Side-chain changes in a nanobody designed against an Alkalilimnicola ehrlichii carrier domain

The starting design is a nanobody modelled against a largely helical surface of a carrier domain-containing protein from Alkalilimnicola ehrlichii. Every structure and every shift in binding here comes from computation, with nothing measured. Residues are numbered sequentially along each chain, without an antibody numbering scheme.

The target sequence is: MYVAPRNPTEERIAALWQELLNVEKVGVYDNFFQVGGNSLIASRLLYRIHDVFEVELPLSQLFEATTVAAIAEMVEEQILREVDALSEHEAEALVD

The starting nanobody is: EVQLVESGGGLVQAGGSLRLSCVASGINSKLNFMAWYRQPPGNERDWVATILVVILRYADSVKGRFTVSRDNAKNTLYLQMNSLEPEDTATYYCWDIKKQIWGQGTLVTVSS

The predicted pose of the binder on its target:
């Protein structure tokens, strides 16, 4: 069942999948490897995620988080972790 | 070498609106990790809002009244301030979270 992107993070990640997999539609629960993904495309996706979101994620996490929804959650968590490590001011802003 | 310059401050009546701008000089800024702070007269700087790529956070005192946005083509971060109250009177600063750089500030005075 198709579920469209529900937030800006999912929108950005779904767009990357559409481009890299050359598909017209990506549902947020579609499995990357069942819709044509492979390890080479996963490496390209990781590079694009690092570029778009300015975060560092290991490739192994993409093999564990195989949907747009899971990747979006993982990306947002990584953003917050990297900022939390920077200073007390940024950590205070994250405690909402 | 990166500098942040705020503008758009001024005197406004309570209930009014202002839009502050923070222009980044420096070539590679995507303005993805930015914050607004404010310093009321005689007080310490208080956090106002943060933008982390697509994640937006606001202090409780400004939720629903203030909105952060950015225009990457202009290297500019914005703070739209609506329904201003006298307690919003402060010098407003933008902050680059990753580069740890403050702007010079722009004064906002809200009269009753």
């Amino acid at each position: 069942m198709y579920v469209a992107p529900r937030n800006p993070t999912e929108e950005r990640i779904a767009a990357l999948w559409q481009e890299l997999l050359n598909v017209e539609k990506v549902g947020v629960y579609d499995n990357f490897f069942q819709v044509g993904g492979n390890s080479l495309i996963a490496s390209r996706l990781l590079y694009r995620i690092h570029d778009v979101f300015e975060v560092e994620l290991p490739l192994s996490q993409l093999f564990e988080a195989t949907t747009v929804a899971a990747i979006a959650e993982m990306v947002e968590e990584q953003i917050l972790r990297e900022v939390d490590a920077l200073s007390e001011h940024e950590a205070e802003a994250l405690v909402d | 070498e990166v500098q942040l310059v705020e503008s758009g401050g001024g005197l406004v009546q309570a209930g009014g609106s202002l839009r502050l701008s923070c222009v980044a000089s420096g070539i590679n800024s995507k303005l993805n990790f930015m914050a607004w702070y404010r310093q009321p007269p005689g007080n310490e700087r208080d956090w106002v809002a943060t933008i982390l790529v697509v994640i937006l956070r606001y202090a409780d005192s400004v939720k629903g009244r203030f909105t952060v946005s950015r225009d990457n083509a202009k290297n500019t971060l914005y703070l739209q301030m609506n329904s201003l109250e006298p307690e919003d009177t402060a010098t407003y600063y933008c902050w680059d979270i990753k580069k740890q750089i403050w702007g010079q500030g722009t004064l906002v005075t809200v009269s009753s």

In CDR1, Lys30 pairs with the target's Asp51, Asn32 hydrogen bonds to its Glu54, and Phe33 rests against its Glu54, Ile79 and Val83. CDR2 presents a greasy stretch, Leu52, Val53, Val54 and Ile55, to a target patch that includes Pro8, Phe53, Ile79 and Val83. In CDR3, Lys98 reaches the target's Glu82 and the backbone of Glu54, while Trp95 and Ile97 meet its Glu90. Framework residues Tyr37 and Trp47 touch the target's His89 and Ala93.

Each candidate carries changes to the nanobody and is compared with the parent sequence, meaning the best design so far.

The first candidate combines Leu52Val with Trp95Ala, and predicted binding is greatly reduced. In the parent, Leu52 lies against the target's Ile79 and Val83, and Trp95 packs and hydrogen bonds with its Glu90. The candidate has no reliable pose. Both changes remove nonpolar bulk, which may leave gaps, but we cannot say which matters more.

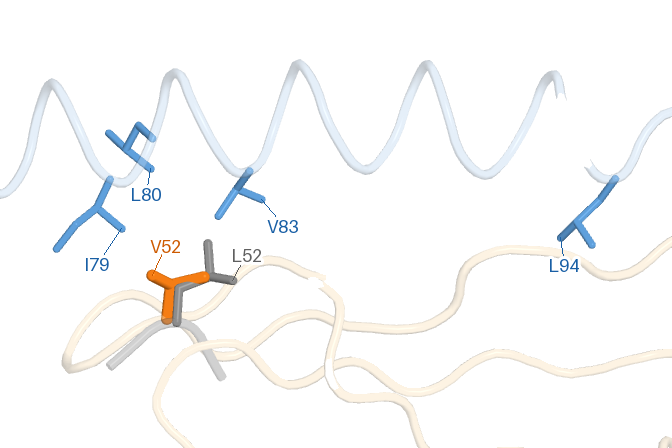
Leu52Val beside target Ile79, Leu80, Val83 and Leu94, with the old side chain gray, the new one orange and the target's residues blue. In every panel, a dashed line is a polar contact in that particular model; a bond that most other predictions lack is treated as absent in the text.

Val53Ile together with Ile97Met is predicted to be deleterious. Val53 sits against the target's Phe53 and Ile79, and Ile97 against its Glu90. Both replacements stay hydrophobic, yet the model cannot place the complex with confidence, so perhaps shape matters at one or both sites.

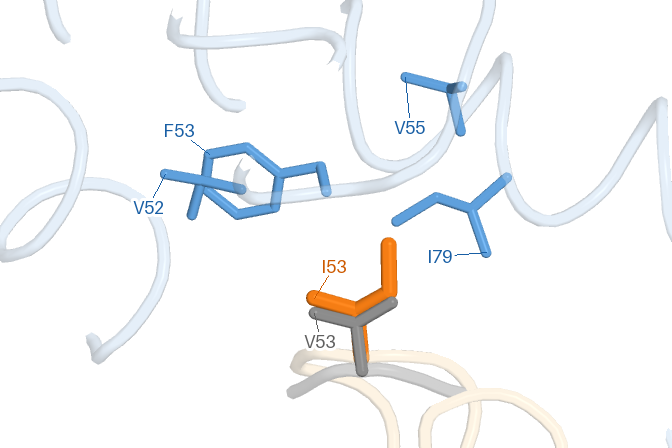
Val53Ile, laid onto the parent's pose, near target Val52, Phe53, Val55 and Ile79.

Pairing Asn32Glu with Leu52Asn is expected to reduce affinity sharply, and no dependable pose emerges. The first change puts a negative charge where Asn32 hydrogen bonds to the target's acidic Glu54. The second offers a polar amide to the target's oily Ile79 and Val83. Either mismatch could be responsible.

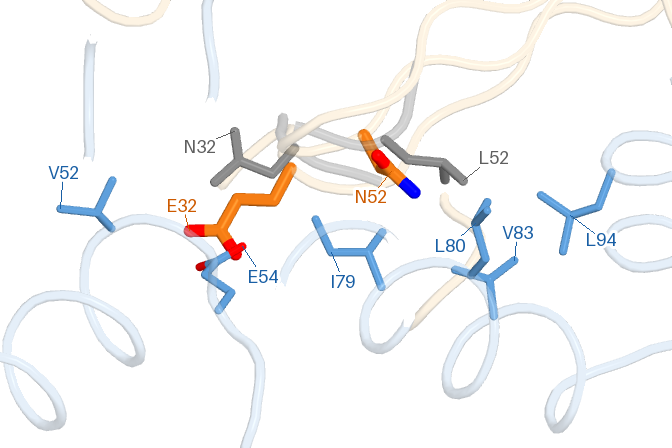
Leu52Asn and Asn32Glu, laid onto the parent's pose, near target Glu54, Ile79 and Val83.

Phe33Trp, on its own, is predicted to be neutral. The indole keeps the old contacts with the target's Glu54, Ile79 and Val83, extends to Val55 and Glu82, and hydrogen bonds to the backbone of its Phe53. The nanobody's Tyr37 and Thr50 also pick up the target's Glu90. These extra contacts bring no clear gain, and the parent stays.

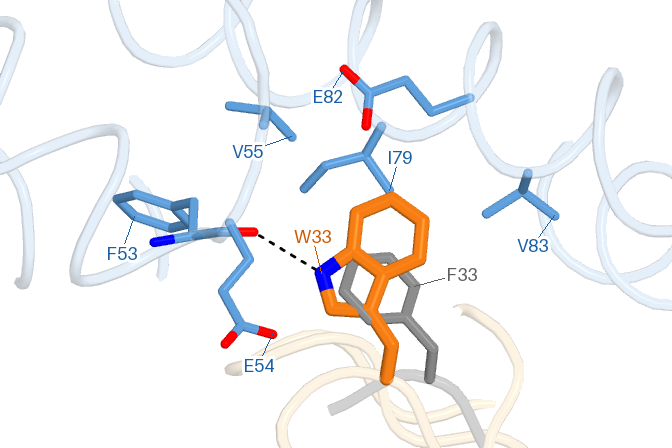
Phe33Trp among target Phe53, Glu54, Val55, Ile79, Glu82 and Val83.

With Val53Phe and Ile55Asp, the candidate is far inferior by the score and lacks a trustworthy pose. A large ring may crowd the spot where valine meets the target's Phe53 and Ile79. Aspartate, meanwhile, brings a negative charge to a position that packs against the target's Glu76, Ile79 and Leu80, inviting repulsion.

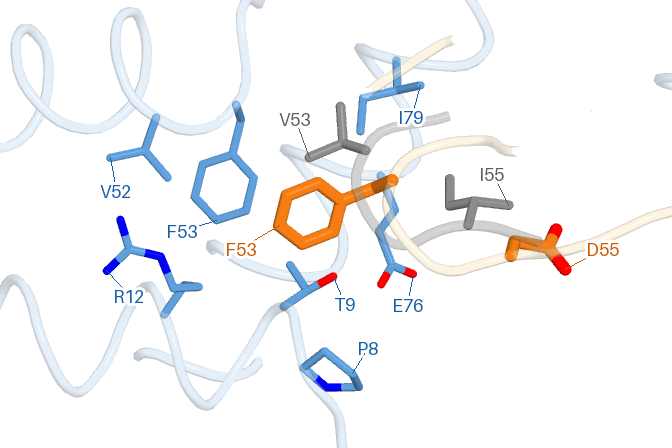
Val53Phe and Ile55Asp with target Arg12, Phe53, Glu76 and Ile79.

Arg57Tyr plus Ile97Asn also leaves predicted binding much reduced. Arg57 in CDR2 only grazes the target's Leu80, Ala93 and Asp96, and Ile97 leans on its Glu90. Losing a positive charge near an acidic tail might hurt, as might losing the isoleucine's packing, but without a credible pose the cause stays open.

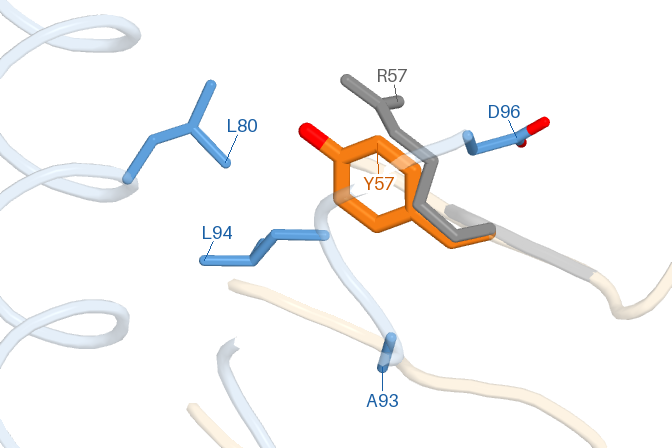
Arg57Tyr, laid onto the parent's pose, near target Leu80, Ala93, Leu94 and Asp96.

Next come Lys30Arg and Ile55Leu, which together are expected to enhance affinity. Arginine keeps the lysine's salt bridge and backbone hydrogen bond to the target's Asp51, and adds a salt bridge to Glu54. Its broad guanidinium group is well suited to spanning neighboring carboxylates. Leu55 still packs against the target's Glu76 but gives up Ile79 and Leu80. The added bridge is a plausible explanation, although neither change is tested alone. Both are carried forward in the new parent sequence.

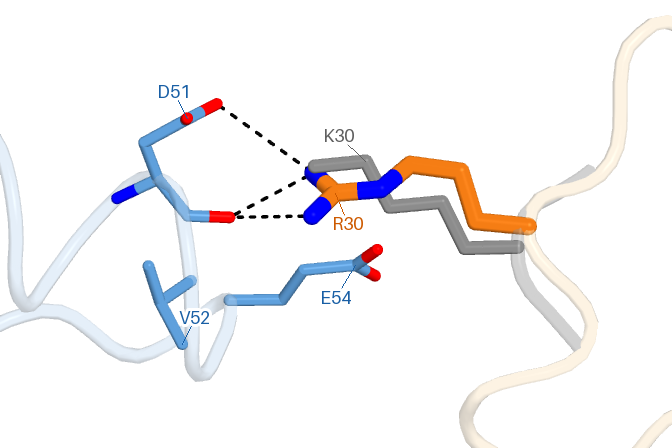
Lys30Arg beside target Asp51, Val52 and Glu54.

On this parent, Phe33Trp is predicted to be deleterious. Phenylalanine here touches the target's Glu54 and Val83. Tryptophan again adds Val55, Ile79, Glu82 and the hydrogen bond to the backbone of the target's Phe53. The contacts do not explain the decline, but we see that a change can fare differently once other positions have changed.

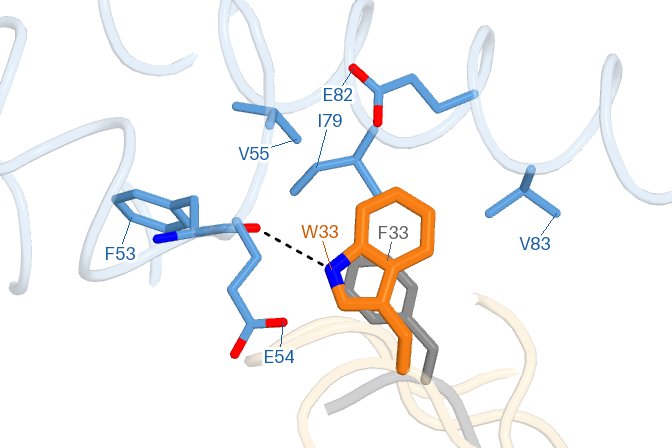
Phe33Trp in the updated parent, with target Phe53, Glu54, Val55, Ile79, Glu82 and Val83.

With Phe33Tyr, predicted binding is improved. The ring keeps the target's Val83, trades Glu54 for Ile79, and gains a hydrogen bond to the backbone of the target's Phe53. Tryptophan makes such a bond too, so the bond alone cannot be the answer. Tyrosine may supply it with a ring that fits the site better. Tyr33 joins Arg30 and Leu55 in the parent sequence.

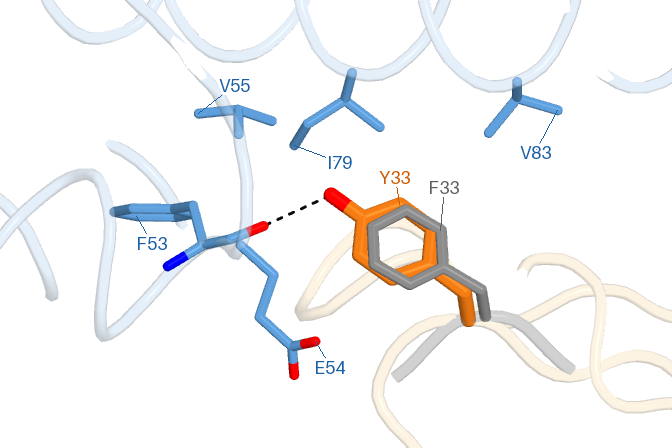
Phe33Tyr with target Phe53, Glu54, Val55, Ile79 and Val83.

Val53Ile, now by itself, is inferior by the score. Valine and isoleucine both pack against the target's Phe53, so the extra carbon finds no new partner. The site may be too snug for it, though the contacts show no direct reason.

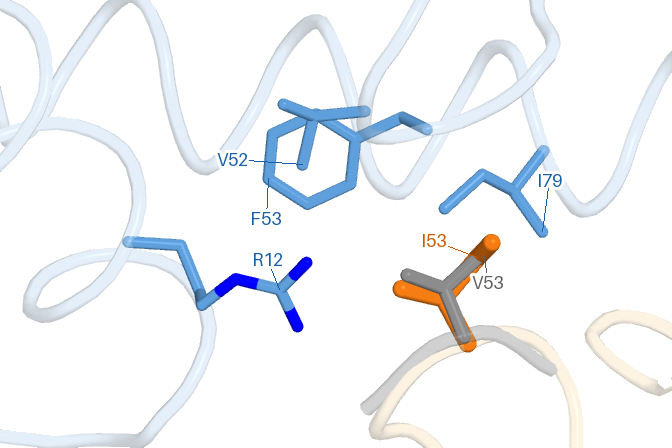
Val53Ile near target Arg12, Val52, Phe53 and Ile79.

Asn32Ser leaves predicted binding essentially unchanged. Serine preserves the hydrogen bond to the target's Glu54 while losing the asparagine's packing against it. This suggests that a small, uncharged hydrogen-bonding group is enough here. The parent keeps Asn32.

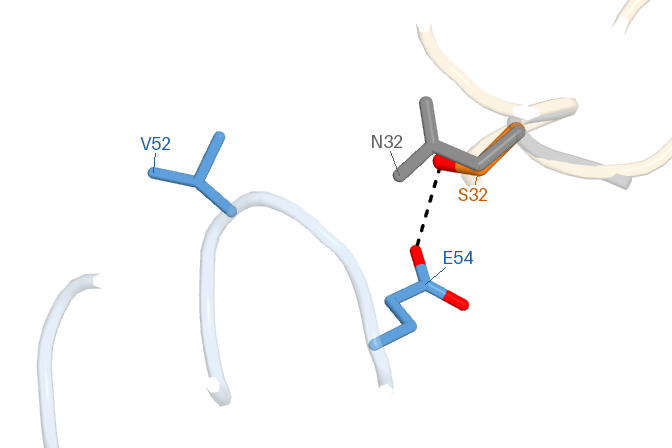
Asn32Ser beside target Val52 and Glu54.

The combination of Val53Asn and Val54Ala is predicted to be strongly deleterious. These valines cover the target's Phe53 and its Pro8 and Thr9, respectively, and without them the pose becomes uncertain. Making one polar and the other smaller probably erodes the hydrophobic face of CDR2.

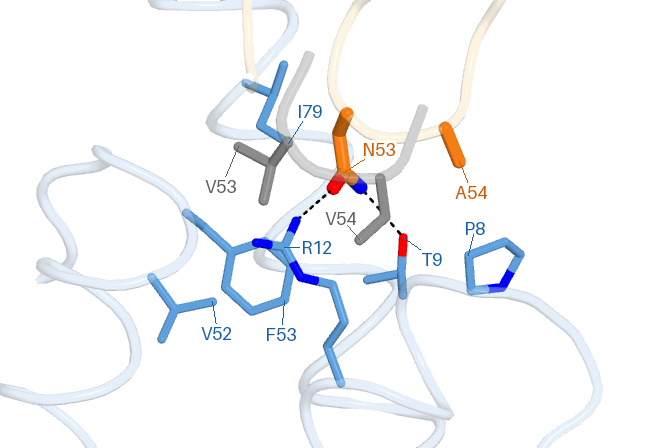
Val53Asn and Val54Ala with target Pro8, Thr9, Phe53 and Ile79.

Tyr33Asn is expected to reduce affinity severely, and the model finds no convincing placement. Asparagine can form hydrogen bonds, but it is probably too short to reach the backbone of the target's Phe53, and it has no ring to lay on Ile79 and Val83.

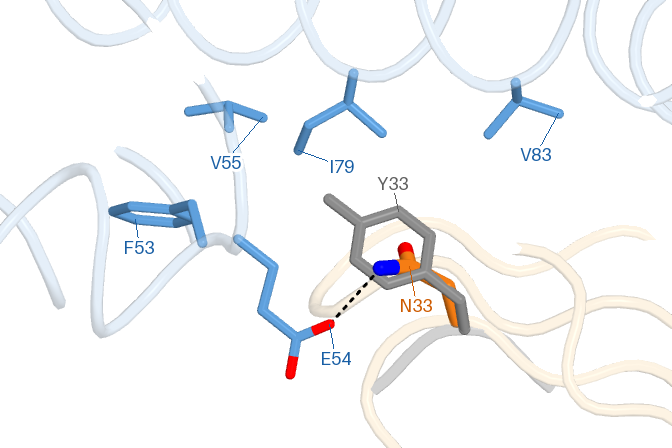
Tyr33Asn with target Phe53, Glu54, Val55, Ile79 and Val83.

For Arg30Leu with Leu52Thr, the predicted effect is neutral. Leu30 loses the arginine's bonds to the target's Asp51 and Glu54 and merely brushes the latter. Thr52 holds on to the target's Ile79 but loses Val83. The nanobody shifts, however, bringing Tyr33 onto the target's Glu54, Val54 onto its Phe53 and Leu55 onto its Leu80. This new packing may offset the losses, so the salt bridges at position 30 appear not to be indispensable. The parent is retained.

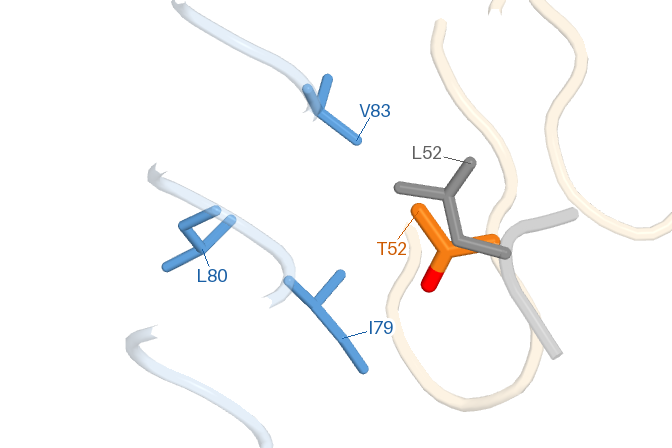
Leu52Thr near target Ile79, Leu80 and Val83.

Val53Pro is far inferior by the score. Proline keeps the target's Phe53, adds Ile79, and makes a backbone hydrogen bond to its Arg12, while Tyr33 gains the target's Glu54. But Leu55 loses its packing on the target's Glu76 and Ile79. Proline restricts the backbone, and it may bend CDR2 at its neighbor's expense.

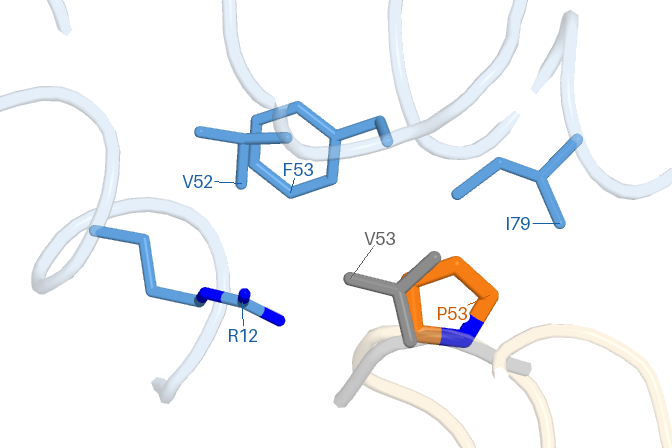
Val53Pro with target Arg12, Val52, Phe53 and Ile79.

With Val54Asn, predicted binding is reduced. Valine packs against the target's Pro8 and Thr9, whereas asparagine keeps only Pro8. An amide is costly to strip of water, and this one seems to get no hydrogen bond to the target in return.

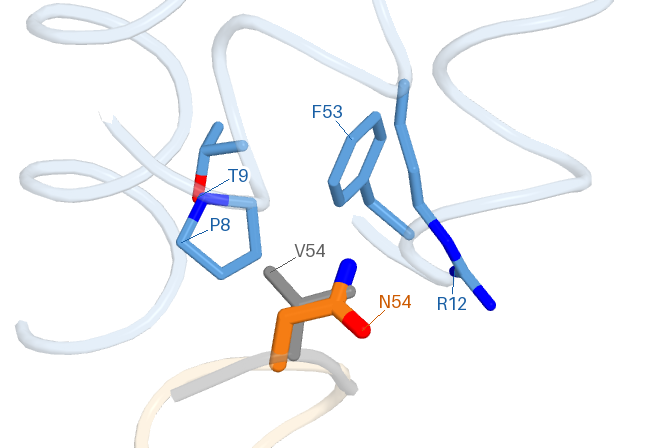
Val54Asn near target Pro8, Thr9, Arg12 and Phe53.

Val53Ala together with Lys98Arg is expected to reduce affinity greatly. Ala53 still touches the target's Phe53, which the nanobody's Val54 now contacts as well. Arg98 retains the lysine's bonds to the target's Glu82 and Glu54 backbone and adds a salt bridge to Glu54. These contacts do not account for the loss. Alanine may underfill its site, or Arg98 may compete with Arg30 for the same glutamate, but the pair cannot be separated.

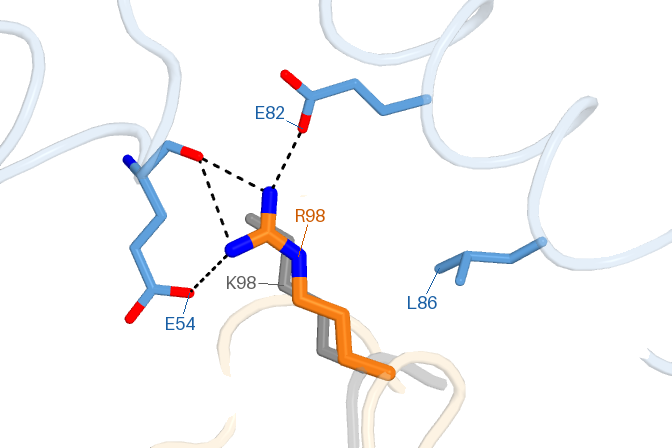
Lys98Arg with target Glu54, Glu82 and Leu86.

Tyr33Leu is predicted to be highly deleterious and yields no reliable pose. Leucine is hydrophobic, but it lacks both the flat ring that covers the target's Ile79 and Val83 and the hydroxyl that can reach the backbone of its Phe53. Taken with the asparagine result, this points to a need for an aromatic side chain.

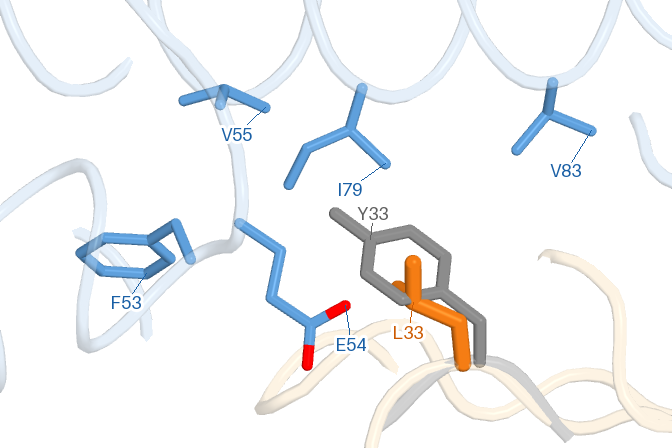
Tyr33Leu with target Phe53, Glu54, Val55, Ile79 and Val83.

The best design overall therefore carries Lys30Arg, Phe33Tyr and Ile55Leu. It is far superior to the start by the score, although its modelled interface is only moderately certain. Its sequence is: EVQLVESGGGLVQAGGSLRLSCVASGINSRLNYMAWYRQPPGNERDWVATILVVLLRYADSVKGRFTVSRDNAKNTLYLQMNSLEPEDTATYYCWDIKKQIWGQGTLVTVSS

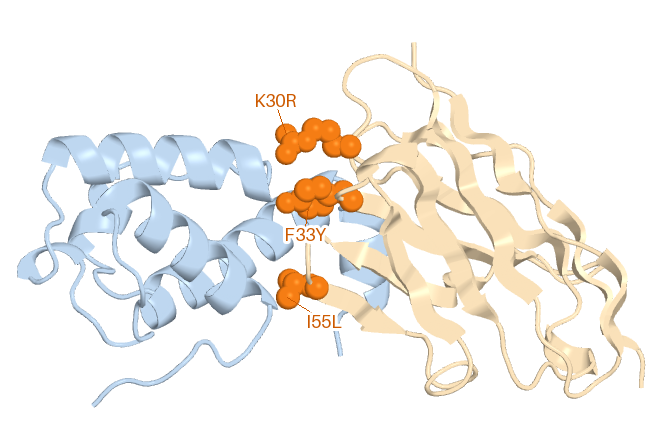
The whole final complex, with the target pale blue, the nanobody pale orange and the side chains that differ from the start as orange spheres.

So what does this target want? The predictions favor a nanobody that covers the hydrophobic patch around the target's Phe53, Ile79 and Val83 and answers the acidic residues at its rim. Nanobody position 33 wants an aromatic ring, preferably tyrosine, which also bonds to the target's backbone. Position 53 does best with valine, and position 54 prefers valine to a polar amide. Leucines at 52 and 55 complete the nonpolar face, though the evidence there comes only from paired changes.

At the rim, the favored design sets Arg30 against the target's Asp51 and Glu54, Lys98 against its Glu82, and a small, uncharged hydrogen-bonding residue at 32 against its Glu54. The predictions argue against losing the ring at 33 or enlarging it to tryptophan, against isoleucine or proline at 53, and, more tentatively, against acidic side chains facing the target's glutamates. They reward a close fit, and added contacts do not by themselves provide one.